# Designing a nanobody against 7,8-dihydroneopterin aldolase

Target, 7,8-dihydroneopterin aldolase from Nitriliruptoria: MGAGDRIELVGLRAYGRHGVQPEEHTRGQPFVVDVTLSVDLRGAGASDALRDTVDYGALADRVRAAITDTRFDLIEALAEHVAGLALDEPRVEEASVRVAKPHAPVPADVGEVAVSVTRSRESAS

Starting nanobody binder, numbered sequentially rather than by an antibody scheme: QVQLQESGGGLVQPGGSLRLSCAASGSISSLPLMGWYRQPPGKQREWVATIYRSGSINYADSVKGRFAISRDNAKNTVYLQMNDLKPEDTAVYYCNALKGDRYSWGQGTQVTVSS

All structures and binding outcomes here are computed predictions, with no measured affinities behind them.

## Step 1

If you try Leu98 to Phe and Asp101 to Glu in the binder's CDR3, what outcome for binding do you anticipate?

Result: A large predicted decline. In the starting design, Leu98 rests against the target's helical Glu80, while Asp101 hydrogen-bonds backbone to backbone with Ser120 on a target strand. The variant cannot be placed reliably. Both replacements are larger and may crowd the loop, but their effects cannot be separated. The start remains the running best.

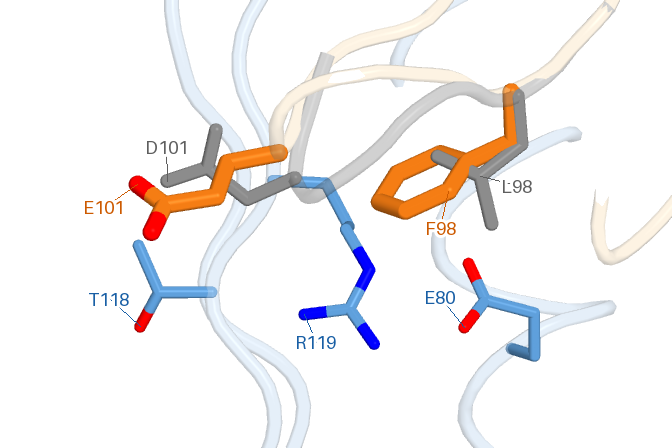
Leu98 to Phe and Asp101 to Glu are overlaid on the earlier pose near target Glu80, Thr118 and Arg119, with old side chains gray, new ones orange and target residues blue. Only one of the repeated predictions is pictured each time, with dashes for its possible hydrogen bonds; the text counts only contacts that most of the models share.

## Step 2

Is binding lost with Pro32 to Gly in CDR1 and Asn58 to Val in CDR2?

Result: No, it is predicted to improve. Neither residue at binder position 32 keeps steady contact with the target. Val58, like Asn58, lies against the target's loop residue Phe72, and a nonpolar side chain plausibly suits that ring better, though either edit could be responsible. Binder Trp105 gains a hydrogen bond to target Asp88, while binder Gln1 loses its bond to target Glu122. Both edits enter the running best.

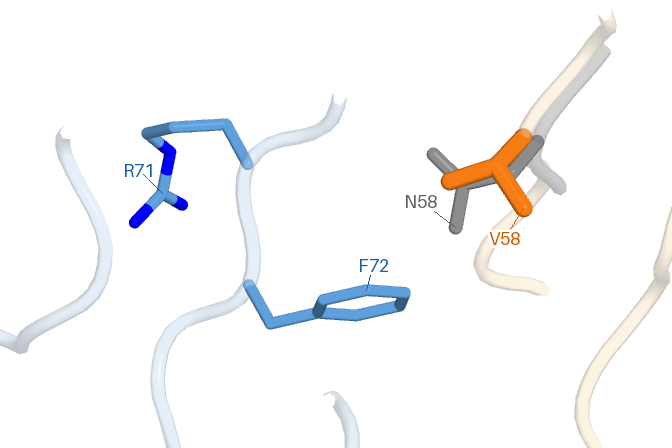
Asn58 to Val is shown beside target Arg71 and Phe72.

## Step 3

Does the binder bind the target better with Leu33 to Ile in CDR1 and Asp101 to Tyr?

Result: No, it is predicted to bind far worse. The binder shifts position. Leu33 lies against target Glu80, whereas Ile33 meets target His81 and Leu85. Tyr101 gives up the backbone pairing with target Ser120 and lands on the target's Asp61. The binder's framework suffers too: Tyr37 loses its hydrogen bond to the target's Gly84 backbone, and Trp47 leaves target Leu85. Neither edit is kept.

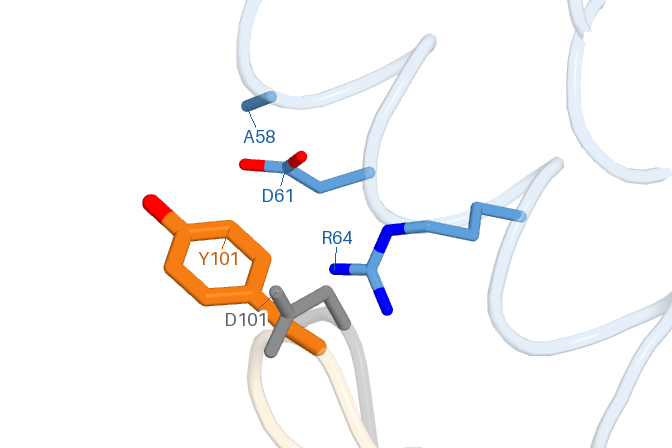
Asp101 to Tyr is shown near target Ala58, Asp61 and Arg64, with the old binder overlaid on the new pose.

## Step 4

How do Leu98 to Tyr and Asp101 to Gln alter the way the binder recognises the target?

Result: Predicted recognition worsens sharply. No dependable complex emerges to compare with the old contacts at target Glu80 and Ser120. Tyrosine adds bulk, while glutamine adds length and removes a charge, and either change might unsettle CDR3. The running best stays.

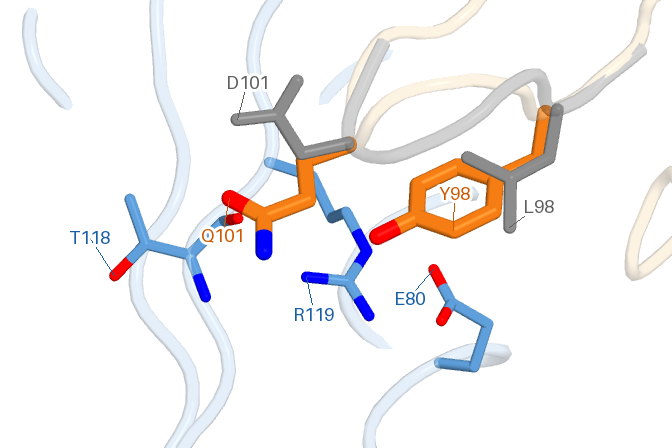
Leu98 to Tyr and Asp101 to Gln are overlaid on the earlier pose near target Glu80, Thr118 and Arg119.

## Step 5

What verdict would you give Leu33 to Pro and Asp101 to Ile for binding the target?

Result: Unfavourable; predicted binding falls steeply. Pro33 only grazes target Glu80, where leucine sits snugly. Ile101 preserves the backbone pairing with target Ser120. Binder Val2 even gains a backbone hydrogen bond to target Glu122, and binder Val58 reaches target Thr70. These contacts hardly explain so large a drop; altered loop shape might. Both edits are dropped.

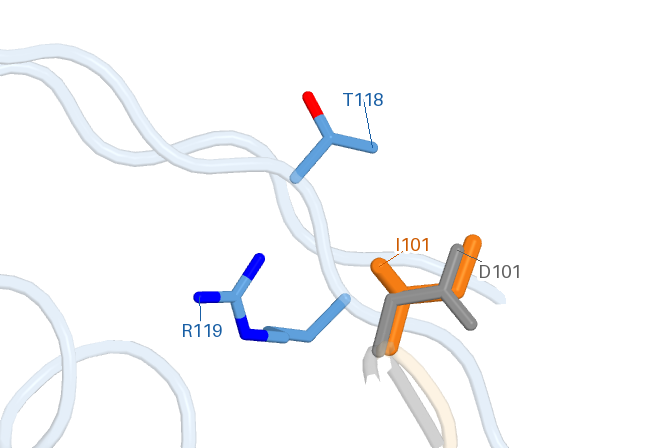
Asp101 to Ile is shown beside target Thr118 and Arg119.

## Step 6

If you try Asp101 to Val and Tyr103 to Phe in CDR3, what do you expect for binding?

Result: A large predicted decline. Binder Tyr103 bridges two parts of the target. Its side chain hydrogen-bonds to Glu80 and lies against Gly84, Leu87 and Arg119, while its backbone pairs with Ser120 and Glu122. Phenylalanine removes the hydroxyl, and valine replaces a neighbouring charge with a nonpolar branch. The variant has no trustworthy placement, and blame cannot be assigned from this pair. Neither edit is kept.

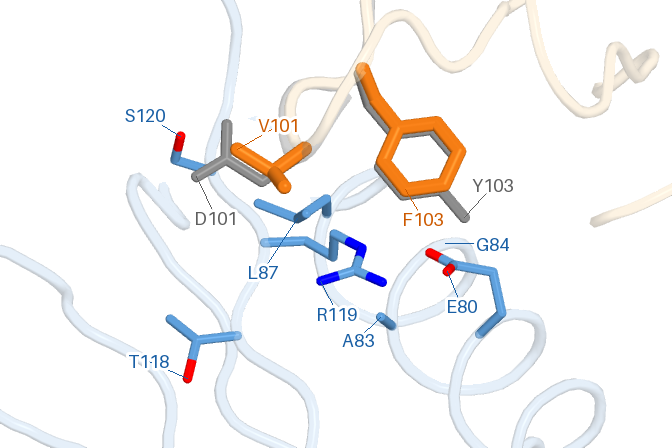
Tyr103 to Phe and Asp101 to Val are overlaid on the earlier pose near target Glu80, Ala83, Gly84, Leu87 and Thr118 through Ser120.

## Step 7

Is binding lost with Tyr103 to Asn alone?

Result: Yes, predicted binding drops greatly, and the binder finds no reliable position. Asparagine can form hydrogen bonds but is probably too small and polar to replace a ring lying across target Gly84 and Leu87. Glycine has no side chain, so it leaves a flat patch on the helix that an aromatic ring can cover. Tyr103 stays.

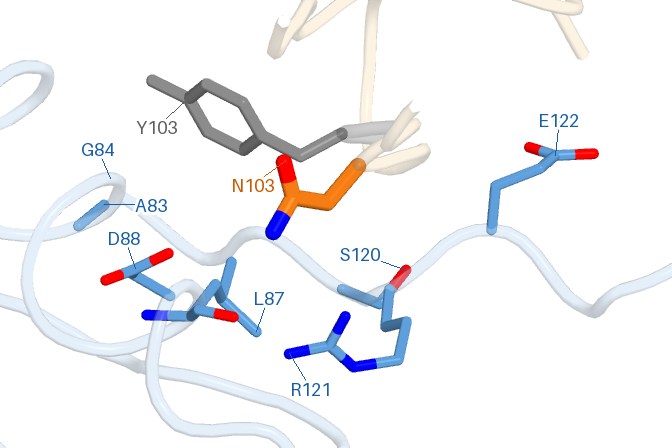
Tyr103 to Asn is overlaid on the earlier pose near target Ala83, Gly84, Leu87, Asp88 and Ser120 through Glu122.

## Step 8

Does the binder bind the target better with Leu98 to Tyr alone?

Result: No, the prediction is far worse, with no credible docking. This edit is enough to produce a decline like that of step 4 without touching Asp101. The space beside target Glu80 seems to fit a flexible leucine better than a large, rigid ring. Leu98 stays.

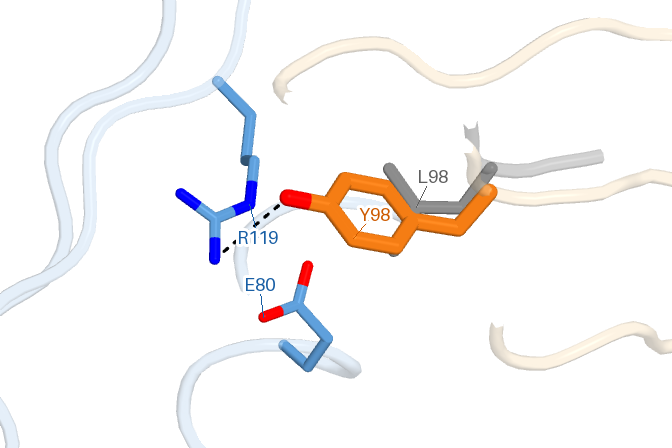
Leu98 to Tyr is shown with target Glu80 and Arg119.

## Step 9

How does Tyr52 to Phe in CDR2 alter the way the binder recognises the target?

Result: Predicted recognition improves. Phe52 keeps tyrosine's contact with target Phe72 and adds target Ala77. Binder Tyr103 now reaches target Ala83 but retains only its hydrogen bond to the backbone of target Glu80, and binder Leu98 loosens from that glutamate. The gain may come from this slight reseating onto nonpolar surface. Phe52 joins the running best.

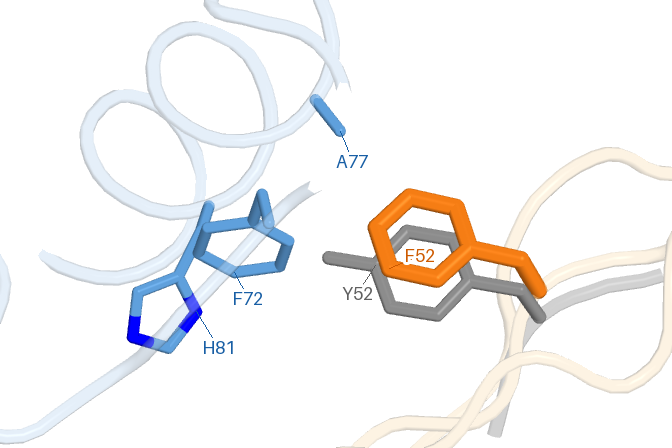
Tyr52 to Phe is shown with target Phe72, Ala77 and His81.

## Step 10

What verdict would you give Leu98 to Phe and Asp101 to Glu, now alongside Phe52?

Result: Unfavourable; predicted binding goes far down. In the running best, Leu98 only brushes target Glu80 and Arg119, and Asp101 still pairs with target Ser120. The variant again cannot be placed with confidence, so light contact need not mean room for larger residues. Both edits are discarded.

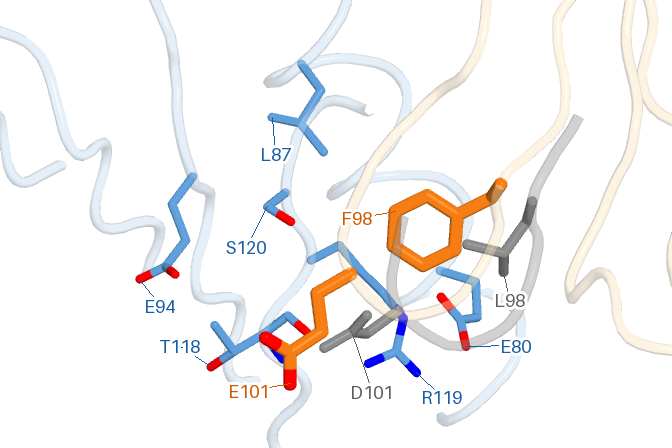
Asp101 to Glu and Leu98 to Phe are overlaid on the earlier pose near target Glu80, Leu87, Glu94 and Thr118 through Ser120.

## Step 11

If you try Tyr103 to Asp in the binder, what outcome do you anticipate?

Result: A large predicted decline, with no settled binding position. Aspartate removes the ring covering target Ala83, Gly84, Leu87 and Arg119, and would bring negative charge near target Glu80. Since neutral asparagine also fares badly, losing the ring is the likelier common cause. The running best is unchanged.

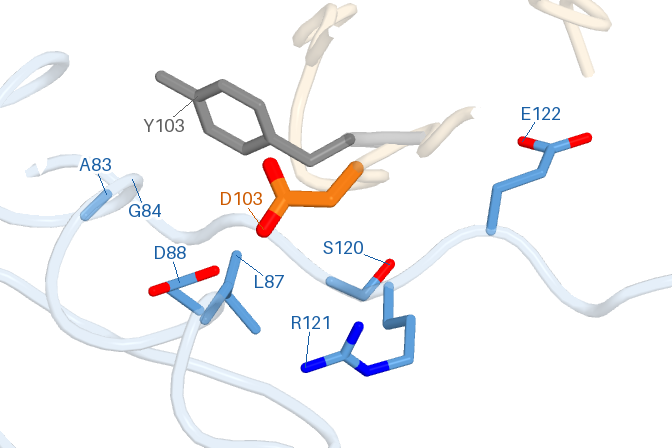
Tyr103 to Asp is overlaid on the earlier pose near target Ala83, Gly84, Leu87, Asp88 and Ser120 through Glu122.

## Step 12

Is binding lost with Phe52 back to Tyr, together with Tyr103 to Phe?

Result: No, the prediction is a gain. Phe103 gives up the hydrogen bond to target Glu80 but keeps the ring contacts and backbone pairing. Tyr52 holds target Phe72 and Ala77 and adds a hydrogen bond to the Ala77 backbone, while binder Leu33 settles against target Glu80. Both edits enter the running best.

This design differs from that of step 2 only by Phe103, so that edit helps when position 52 is tyrosine. By inference, Val101 is the likelier problem in step 6.

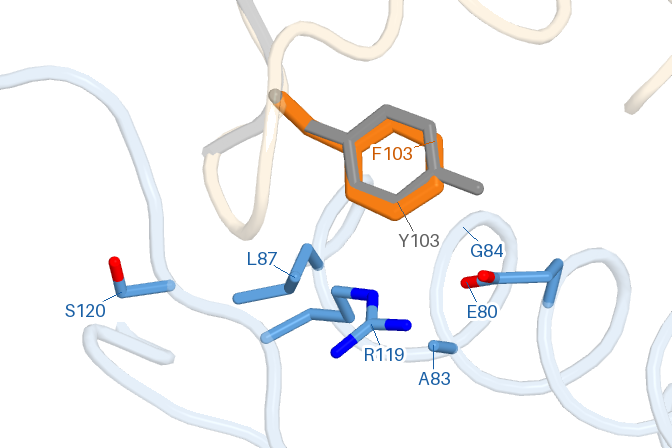
Tyr103 to Phe is shown with target Glu80, Ala83, Gly84, Leu87, Arg119 and Ser120.

## Step 13

Does the binder bind the target better with Gly100 to Ser in CDR3 and Phe103 back to Tyr?

Result: No, it is predicted to bind worse. Ser100, like glycine, only skims target Arg119. Tyr103 regains hydrogen bonds to target Glu80 but leaves target Ala83. Binder Tyr52 loses its hold on target Ala77, and binder Tyr37 loses its bond to the target's Leu85 backbone. The restored hydroxyl may favour a poorer overall fit, although serine could contribute. Neither edit is kept.

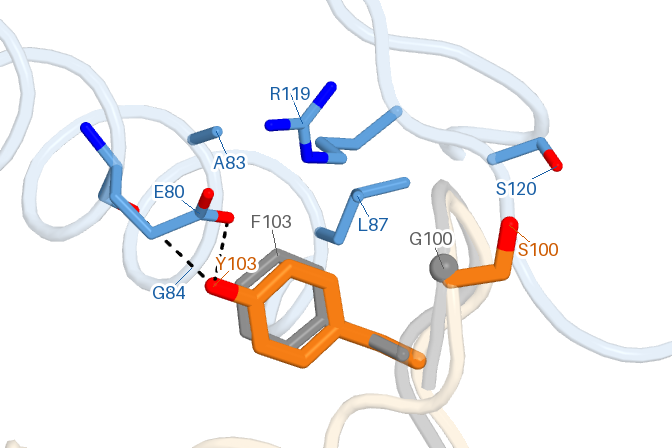
Phe103 to Tyr and Gly100 to Ser are shown with target Glu80, Ala83, Gly84, Leu87, Arg119 and Ser120.

## Step 14

How does Arg102 to Pro in CDR3 alter the way the binder recognises the target?

Result: Predicted recognition worsens greatly, leaving no dependable complex. Binder Arg102 hydrogen-bonds to target Ser120 and sits between residues that pair with the target's backbone. Proline removes the polar side chain and constrains the backbone, which probably disrupts this strand-like arrangement. Arg102 stays.

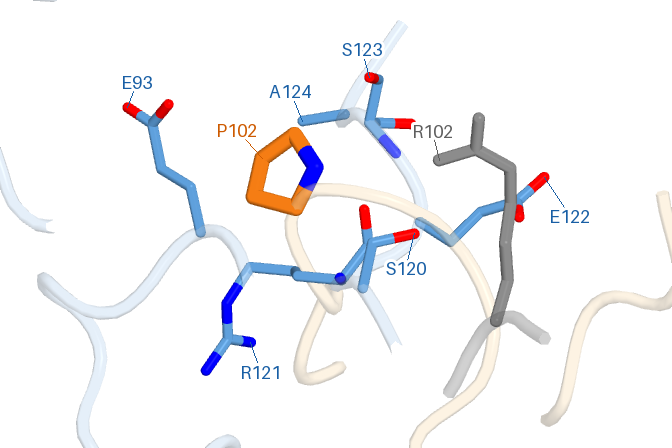
Arg102 to Pro is overlaid on the earlier pose near target Glu93 and Ser120 through Ala124.

## Step 15

What verdict would you give Leu33 to Val and Leu98 to Lys for binding the target?

Result: Unfavourable; predicted binding falls a long way, and the binder's placement is uncertain. Both leucines rest against target Glu80. Valine shortens one, and lysine puts a charge on the other. Lysine might attract the glutamate, but target Arg119 is also nearby, and nonpolar contact may matter more. Both edits are rejected.

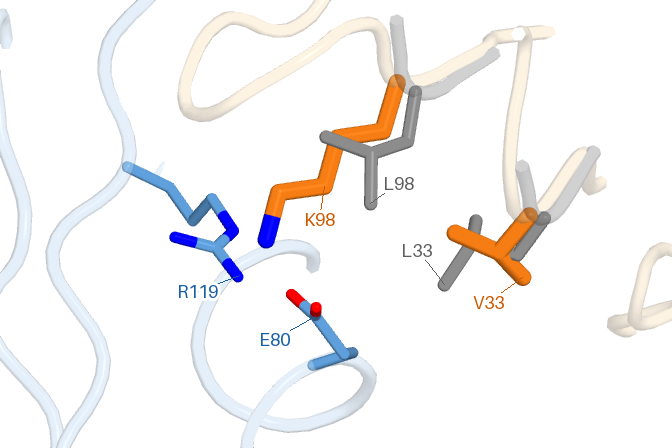
Leu98 to Lys and Leu33 to Val are overlaid on the earlier pose near target Glu80 and Arg119.

## Step 16

If you try Tyr52 to Leu and Gly100 to Asn, what do you expect for binding?

Result: Essentially no predicted change. Leu52 keeps target Phe72 but loses both the contact and the hydrogen bond with target Ala77. Asn100 remains at the fringe of target Arg119. Unless the edits offset each other, position 52 seems to need hydrophobic bulk more than a ring. The running best stays.

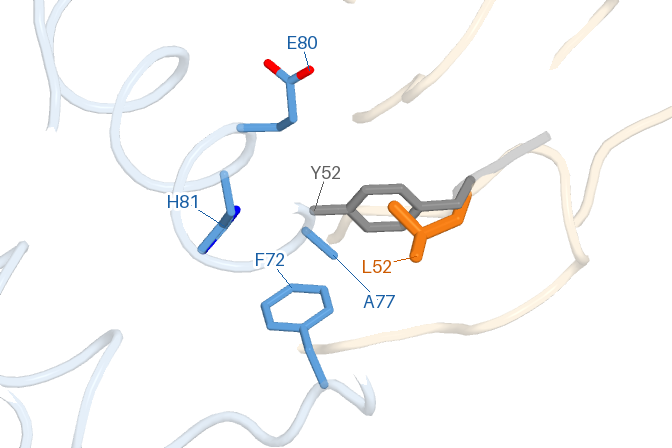
Tyr52 to Leu is shown with target Phe72, Ala77, Glu80 and His81.

## Step 17

Is binding lost with Ser104 to Glu in CDR3?

Result: Yes, predicted binding declines sharply. Serine makes only glancing contact with target Glu122, whereas glutamate presses against it, bringing like charges together. Repulsion is the probable cause, and neighbouring binder Trp105 also loses its hydrogen bond to target Asp88. Ser104 stays.

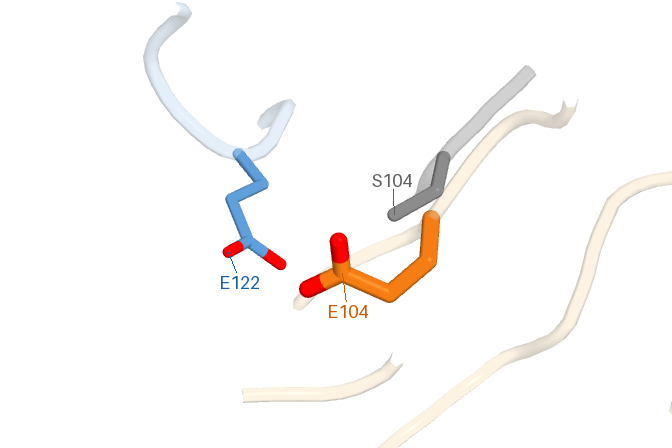
Ser104 to Glu is shown beside target Glu122.

## Step 18

Does the binder bind the target better with Tyr52 to Phe and Leu98 to Ser?

Result: No, it is predicted to bind far worse. Ser98 makes no lasting contact where leucine meets target Glu80. Phe52 lies against target Ala77 and Glu80, without target Phe72 or the hydrogen bond to Ala77. Since Phe52 helps in step 9, serine is the stronger suspect, though it is not tested alone. Neither edit is kept.

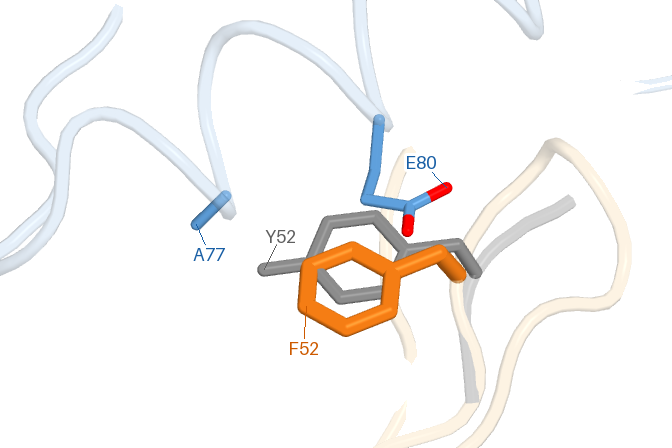
Tyr52 to Phe is shown near target Ala77 and Glu80, with the old binder overlaid on the new pose.

## The final design

The overall best comes from step 12: QVQLQESGGGLVQPGGSLRLSCAASGSISSLGLMGWYRQPPGKQREWVATIYRSGSIVYADSVKGRFAISRDNAKNTVYLQMNDLKPEDTAVYYCNALKGDRFSWGQGTQVTVSS

It carries Pro32 to Gly, Asn58 to Val and Tyr103 to Phe. Its modelled interface is confident, and its predicted binding is far better than the start's.

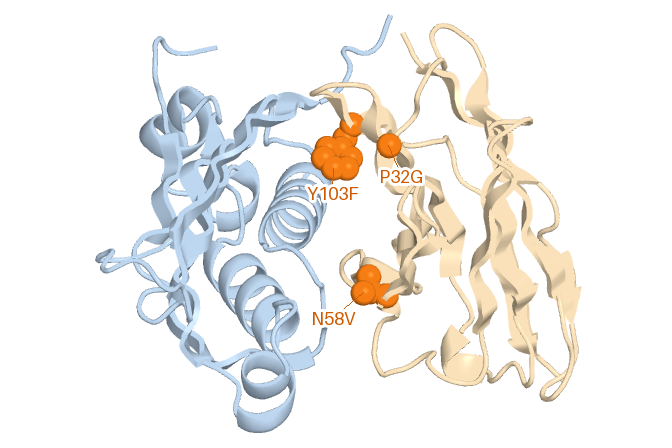
The final complex shows the target in pale blue, the binder in pale orange and side chains that differ from the start as orange spheres.

## What this target wants

The predictions favour an aromatic ring at binder position 103, preferably phenylalanine, covering target Ala83, Gly84, Leu87 and Arg119. They also favour an intact CDR3 backbone pairing with target Ser120 and Glu122, supported by binder Asp101 and Arg102.

Leucines at binder positions 33 and 98 suit the surface at target Glu80. Near target Phe72, the favoured binder residues are Val58 and a sizeable hydrophobic side chain at 52, where tyrosine can also bond to the target's Ala77 backbone. The binder's framework, never edited, grips the target helix: Tyr37 bonds to the backbone of Gly84 and Leu85, Trp47 covers His81 and Leu85, and Arg45 and Trp105 engage Asp88 through a salt bridge and a hydrogen bond.

The predictions argue against small polar residues at binder position 103, proline at 102, negative charge at 104 and tyrosine at 98. Every other replacement of Leu98, Leu33 or Asp101 also fares badly, but only in paired edits, so those warnings are less certain.